# Editing an antibody against a Devosia DUF6894 protein

The target is a DUF6894 family protein from Devosia nitrariae, possibly a single domain of it.

Target sequence: MPHYFFDVENGSAFRDYVGRDLASLQAAKREADEALSAAVKNDLSRDTRRDIAINVRDEASIVVLRVALSYSATPPLPQG

The binder is an antibody Fv, with each chain numbered sequentially.

Starting design: VH: EVQLVESGGGLIQPGGSLRLSCAASGFTISRSAMSWVRQAPGKGLEWVSVIYRSGNIYYADSVKGRFTISRDNSKNTLYLQMSSLRAEDTAVYYCARYDSGTPDYWGQGTMVTVSS VL: DIQMTQSPFTLSASVGDRVTITCRASQSSDGELNWYQQKPGKAPKLLIYAAFILQSGVPSRFSGSESGTDFTLTISSLQPEDFATYYCQQISGPTTTFGQGTKVEIK

Here is the predicted structure of the unmutated complex.
Amino acid sequence: MPHYFFDVENGSAFRDYVGRDLASLQAAKREADEALSAAVKNDLSRDTRRDIAINVRDEASIVVLRVALSYSATPPLPQG
Amino acid sequence: EVQLVESGGGLIQPGGSLRLSCAASGFTISRSAMSWVRQAPGKGLEWVSVIYRSGNIYYADSVKGRFTISRDNSKNTLYLQMSSLRAEDTAVYYCARYDSGTPDYWGQGTMVTVSS
Amino acid sequence: DIQMTQSPFTLSASVGDRVTITCRASQSSDGELNWYQQKPGKAPKLLIYAAFILQSGVPSRFSGSESGTDFTLTISSLQPEDFATYYCQQISGPTTTFGQGTKVEIK
């Protein structure tokens, strides 16, 4: 069974040293999508910009999938 | 359903030895990172040891040289062999399965008391 | 080894209060920072991993944040079931360290 590691980026970077067994890259994508969804639920109301990514690595340390989301809520700029 | 059941705790004198067992069901122990975490009565959590899927093993400094983590894949069981026990080793010992860098399944614990 | 200094050790609060618990790492690390809740006689329960990602099934009143080596768990409106002890955990390379814990008690 393949083994995947889920590194997280949100300004800072967090490395997954443990990983988990998943049946396929599709299963790994579902896990990464869930983590990304959970991450955006963590109080976006105070952010004007948030960039979050999950990098899925295999046992050879190759990033085989990246899921990412960019959020911005900026005031309109004055027209000059 | 994932379950972890610790056993083998008891009362032991300082300098003694004891082996803890953690029987796993609902998953294959050799395909997971497995850990021991202890909690002295009324105190916080303290990590003790980990064995990774690869077989790589690491220990907290406080137990290094005295405790040995191992697993028996045919019995789907994790072990902690403790020797040269001290009063400060008195704790509830939990086994935990790590998942994505985090221990997310815990047993109910087994109590070890080291007392003269 | 990274040391995790958790504060406060004890916190008295009422239902509805906003509660903030802090862990400070002794040095920078790329290791995951997790938050756990533990009730008496029970194993710990994971609330937040990677400093800010809510574990499945955890209510949205829980949130996490970080600034440098300071990490914060916030409960926006304390509920009766939230009276418990909370721990941070830093996974630093292959090893891990817990904070000393914060007991949240009824005021």

The site spans a long loop including F14, Y17 and V18, a strand carrying V8, and a helix face bearing A35, A38 and A39. Every structure and outcome here comes from computation, not from an assay.

Each candidate is compared with the reference, the best design so far. Binder residues are labelled heavy-chain or light-chain, and all others are the target's.

## Light-chain F52Q

What is the expected affinity change for light-chain F52Q?

Result: A predicted decrease. In CDR-L2, light-chain F52 packs against V8, N10 and A39. Glutamine hydrogen-bonds to N10 and, through its backbone, to N42, but leaves V8 and A39. The polar gains apparently do not repay the lost hydrophobic contact.

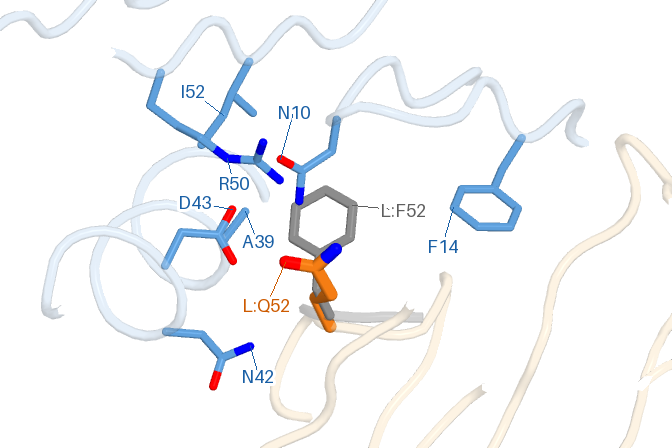
Light-chain F52Q near N10, A39 and N42, with the old side chain gray, the new one orange and target residues blue. In every panel, a dashed line is a polar contact in that particular model; the text follows the consensus of the predictions, so the two can differ.

## Light-chain D30N

Is light-chain D30N likely to gain or lose affinity?

Result: Likely to lose it. In CDR-L1, light-chain D30 rests against R15 and Y17, hydrogen-bonding to the former backbone to backbone and to the latter as well. Asparagine keeps the shape without the charge, yet this candidate has no reliable pose, so contacts cannot explain the loss.

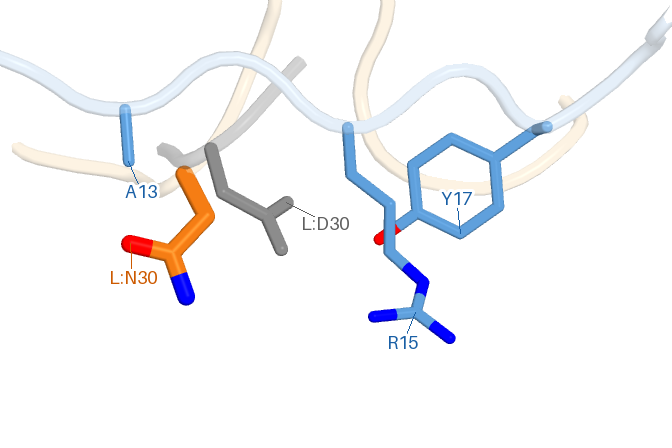
Light-chain D30N, overlaid on the earlier pose, near R15 and Y17.

## Light-chain D30F + A50W

What happens to binding with light-chain D30F + A50W?

Result: Predicted binding weakens. The pose shifts, and the phenylalanine trades R15 and Y17 for V8, N10, A39 and I52. In CDR-L2, light-chain A50 touches V8, whereas tryptophan reaches F6 and A35. The added bulk may force the move, but neither edit can be blamed alone.

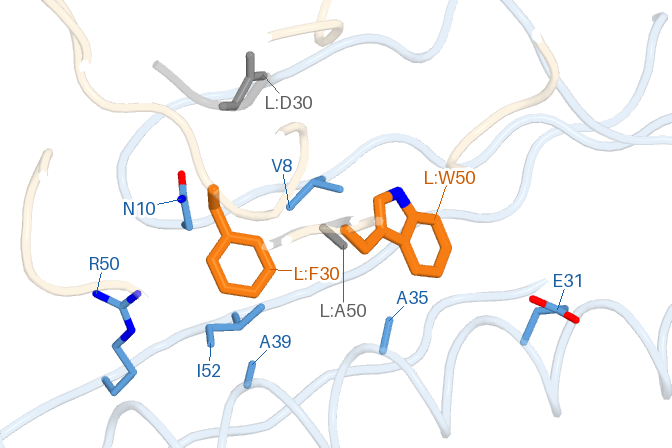
Light-chain D30F + A50W near V8, A35 and A39, with the old binder overlaid on the new pose.

## Light-chain F52L

Could light-chain F52L boost affinity?

Result: No, predicted binding stays level. Leucine gives up V8 but retains N10 and A39. Since it fares better than glutamine, hydrophobic character probably matters more here than a ring. The starting design remains the reference.

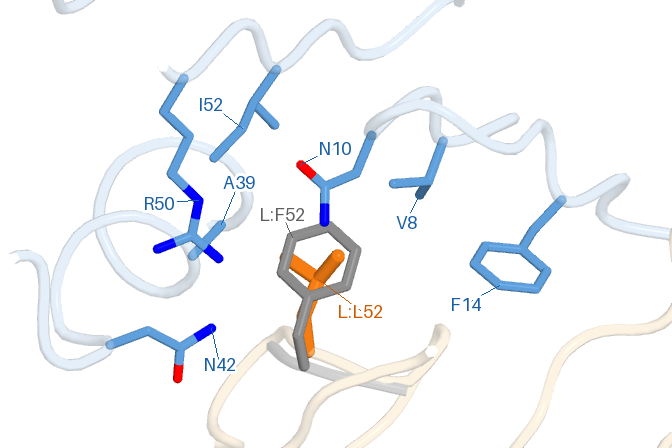
Light-chain F52L near V8, N10 and A39.

## Heavy-chain D99Q + G101L

If built, would heavy-chain D99Q + G101L beat the reference?

Result: Most likely yes, by prediction. Both edits lie in CDR-H3. Glutamine gives up the aspartate's salt bridge to R20 but still leans on it, joined by heavy-chain T102. Leucine replaces the glycine's backbone hydrogen bond to D16 with packing against F6, E31 and A35.

Covering that largely nonpolar surface plausibly helps, though neither edit is tested alone. Both enter the reference.

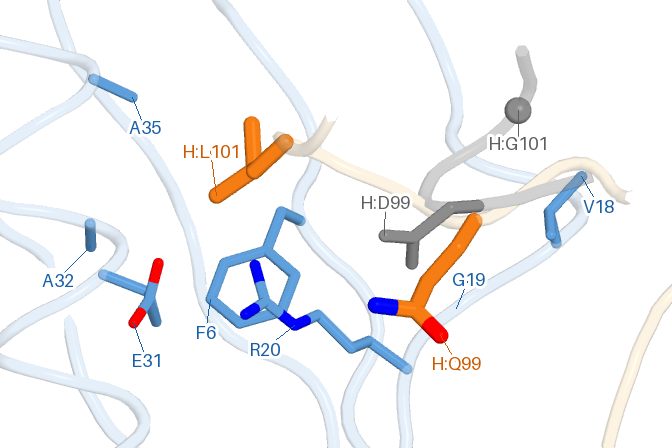
Heavy-chain D99Q + G101L near F6, R20, E31 and A35, with the old binder overlaid on the new pose.

## Light-chain I53Y

How is affinity expected to change with light-chain I53Y?

Result: It is predicted to fall. In CDR-L2, light-chain I53 fits against V8, A38 and A39. Tyrosine swaps A38 for A35, and light-chain A50 loses V8. The long ring may sit too awkwardly between strand and helix.

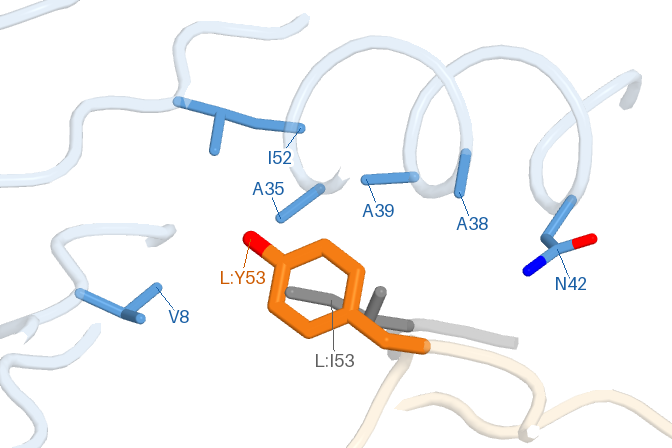
Light-chain I53Y near V8, A35, A38 and A39.

## Light-chain T96W

Should we expect light-chain T96W to gain or lose affinity?

Result: A gain is predicted. The CDR-L3 threonine makes no consistent target contact, while tryptophan reaches V18. Heavy-chain Y52 also regains the contact with V18 that it has in the starting design. The large ring probably helps bury this hydrophobic loop residue, and the edit joins the reference.

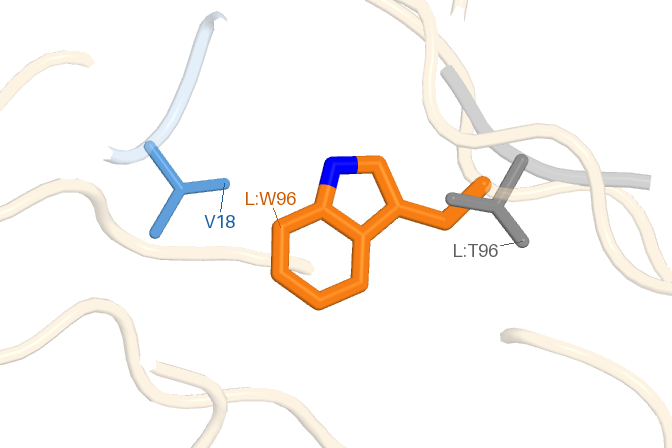
Light-chain T96W beside V18.

## Heavy-chain I29V + light-chain G93E

What does heavy-chain I29V + light-chain G93E do to binding?

Result: Predicted binding is roughly unchanged. Neither isoleucine nor valine at this CDR-H1 position steadily meets the target. In CDR-L3, light-chain G93 only grazes Y17, and glutamate packs against it without evident benefit. Neither edit is kept.

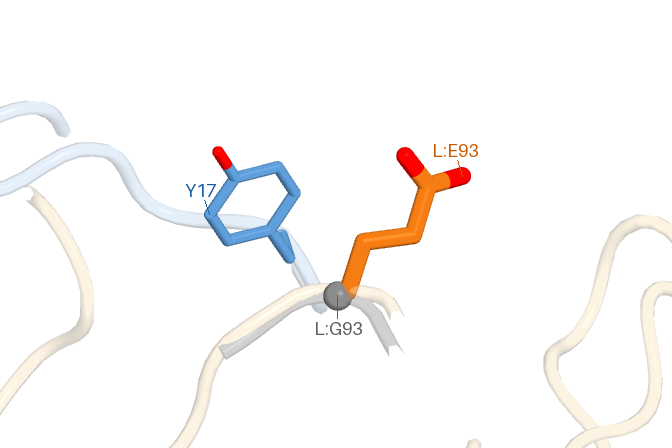
Light-chain G93E beside Y17.

## Light-chain Y49I + G93A

Could light-chain Y49I + G93A strengthen binding?

Result: No, it likely stays level. The framework tyrosine only brushes A35, so little seems lost when isoleucine makes no lasting contact. Alanine settles against Y17, but again a new contact there brings no net gain, and the reference stands.

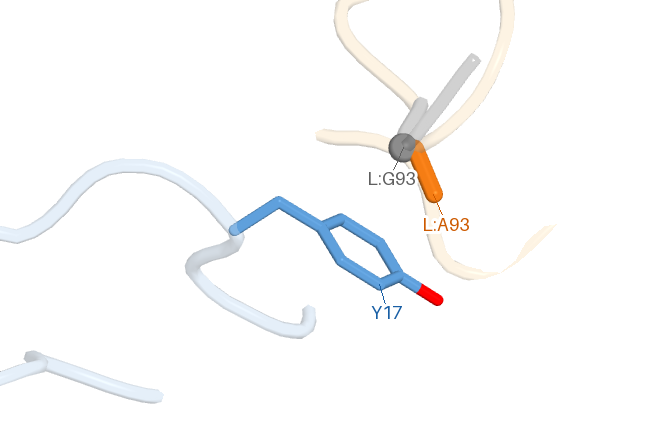
Light-chain G93A beside Y17.

## Light-chain I53T

Would light-chain I53T outbind the reference if it were made?

Result: Probably not; it is predicted to fall far short. Threonine keeps A39 but loses V8 and A38, and light-chain F52 comes off V8 too. Threonine is branched like isoleucine but smaller and polar. Together with the tyrosine result, this suggests the patch needs a closely fitted aliphatic side chain.

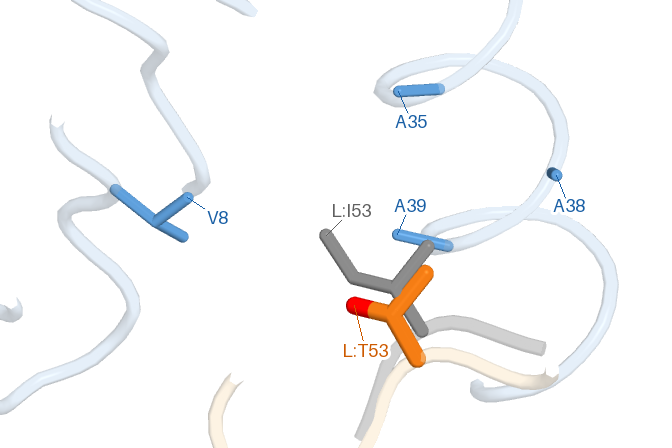
Light-chain I53T near V8, A38 and A39.

## Light-chain A50I + G93V

What affinity change is expected from light-chain A50I + G93V?

Result: None to speak of is predicted. Isoleucine adds F14 to the alanine's contact with V8, and valine meets Y17. However, light-chain I53 loses V8, so gains and losses may cancel. The pair is not kept.

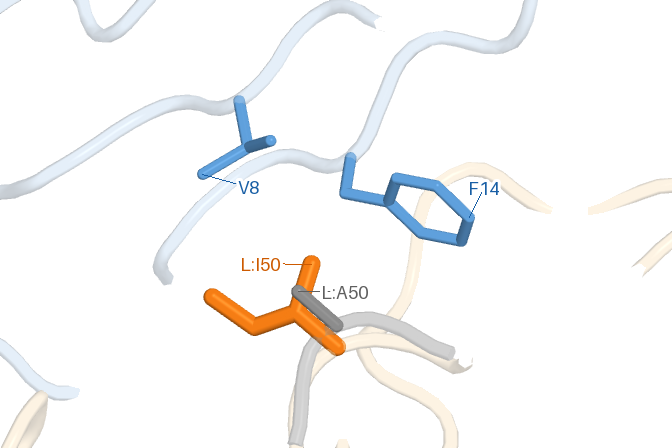
Light-chain A50I near V8 and F14.

## Light-chain F52W

Is affinity likely to rise or fall with light-chain F52W?

Result: Likely to fall. In the current reference, light-chain F52 touches V8, N10, A39 and the target's I52. Tryptophan holds only N10. Its larger ring appears to fit poorly where phenylalanine or leucine sits comfortably.

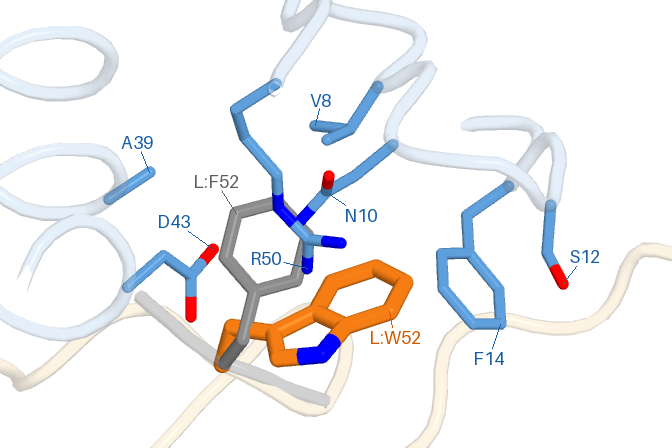
Light-chain F52W near V8, N10 and A39.

## Light-chain D30L

What happens if we go with light-chain D30L?

Result: Predicted binding barely moves. Leucine loses the hydrogen bonds to R15 and Y17 and only skims R15, while small heavy-chain contacts appear at M1 and V18. The aspartate's charge and bonds therefore look dispensable, leaving the asparagine result unexplained. The reference keeps aspartate.

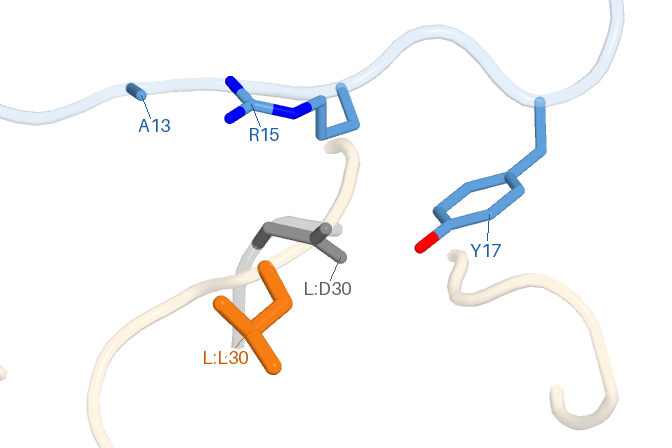
Light-chain D30L near R15 and Y17.

## Light-chain A50L

Might light-chain A50L improve affinity?

Result: No, it likely reduces it. Leucine reaches V8 and F14, but its neighbors lose out: light-chain F52 leaves I52, light-chain I53 leaves V8, and light-chain F71 leaves F14. Isoleucine disturbs less in its paired candidate, suggesting that shape matters in this tight space.

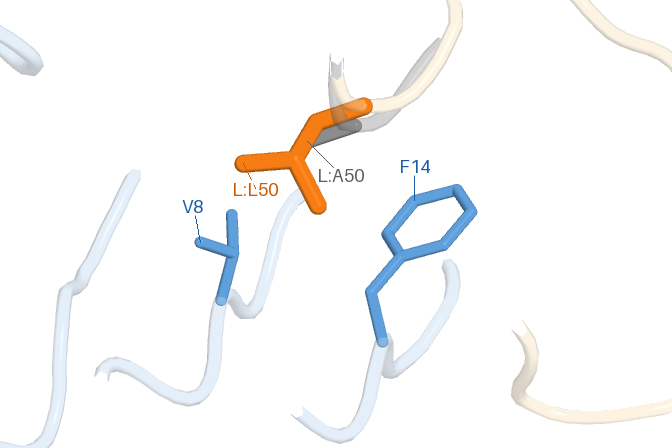
Light-chain A50L near V8 and F14.

## Heavy-chain L101I + light-chain F52W

Once built, would heavy-chain L101I + light-chain F52W beat the reference?

Result: Probably not; predicted binding is far weaker. Isoleucine keeps the leucine's F6 and A35 contacts but loses E31. This time tryptophan retains the phenylalanine's partners and adds a backbone hydrogen bond to N42, so contacts explain little of the drop. Tryptophan alone costs less, hinting that the heavy-chain edit adds to the damage.

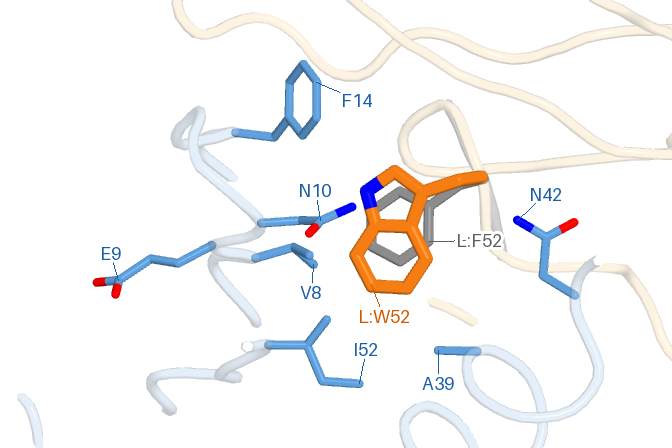
Light-chain F52W near V8, N10, A39 and N42.

## Light-chain L54M + G93R

What is the expected effect of light-chain L54M + G93R on affinity?

Result: Essentially none is predicted. In CDR-L2, leucine grazes A38, and methionine grazes A38 and N42. Arginine lies against Y17. Heavy-chain Y52 loses V18 and heavy-chain R53 loses its salt bridge to D21, while small contacts form elsewhere. The reference stays as it is.

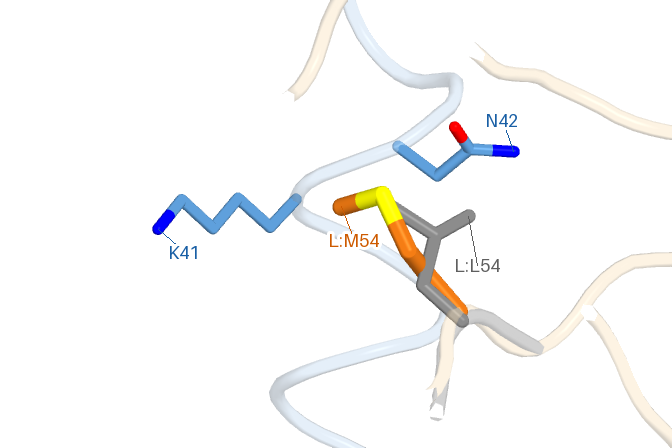
Light-chain L54M near K41 and N42.

## Heavy-chain A33R

Does heavy-chain A33R stand to gain or lose affinity?

Result: A large loss is predicted. The CDR-H1 alanine sits just at the edge of V18. Arginine packs against it, while heavy-chain Y52 loses V18 and heavy-chain R53 loses its bridge to D21. The previous candidate tolerates those same losses, so the likelier problem is a bulky, charged group crowded against a hydrophobic residue.

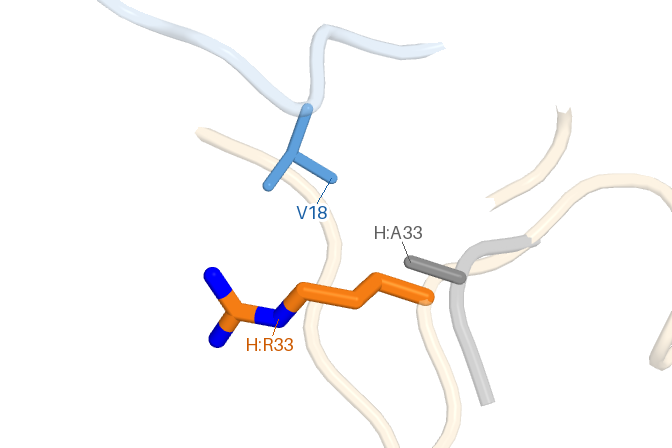
Heavy-chain A33R beside V18.

## Heavy-chain A33H + Y98I

How does binding respond to heavy-chain A33H + Y98I?

Result: It is predicted to get much weaker. Histidine packs against V18 and hydrogen-bonds to its backbone. In CDR-H3, isoleucine keeps the tyrosine's contact with V18, but heavy-chain Y52 loses its own. Crowding would fit both replacements of the alanine, although removing the tyrosine ring may also contribute.

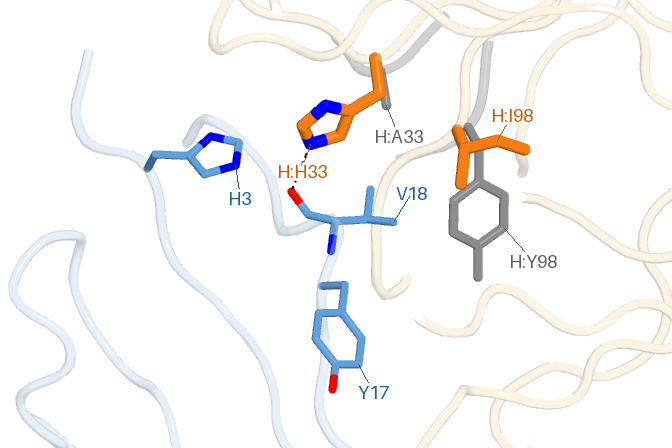
Heavy-chain A33H + Y98I near H3, Y17 and V18.

## The final design

The best design carries heavy-chain D99Q + G101L and light-chain T96W. It is predicted to bind far better than the start, with a confidently modelled interface.

Final design: VH: EVQLVESGGGLIQPGGSLRLSCAASGFTISRSAMSWVRQAPGKGLEWVSVIYRSGNIYYADSVKGRFTISRDNSKNTLYLQMSSLRAEDTAVYYCARYQSLTPDYWGQGTMVTVSS VL: DIQMTQSPFTLSASVGDRVTITCRASQSSDGELNWYQQKPGKAPKLLIYAAFILQSGVPSRFSGSESGTDFTLTISSLQPEDFATYYCQQISGPTWTFGQGTKVEIK

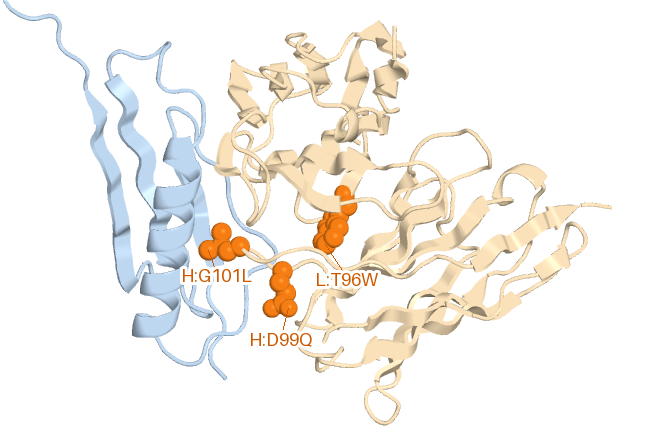
The final complex, with the target pale blue, the binder pale orange and the changed side chains as orange spheres.

## What this target wants

The predictions favor well-fitted hydrophobic side chains in three places. The patch around V8, A38 and A39 wants isoleucine at light-chain 53 and phenylalanine or leucine at light-chain 52. V18 suits an aromatic surround of light-chain W96 and heavy-chain Y52 and Y98. The surface at F6, E31 and A35 takes leucine at heavy-chain 101, favored together with glutamine at heavy-chain 99.

Heavy-chain R31 and R53 supply salt bridges to D21, and heavy-chain R53 to E59, though these are not tested directly. Light-chain 93 appears to accept varied side chains without reward, and light-chain 30 takes aspartate or leucine but not asparagine.

The predictions argue against polar or oversized replacements at light-chain 52 and 53, and against bulky polar groups in place of heavy-chain A33. Enlarging light-chain A50 is neutral at best. A new contact is a poor guide on its own, especially when it displaces a neighbor that already fits.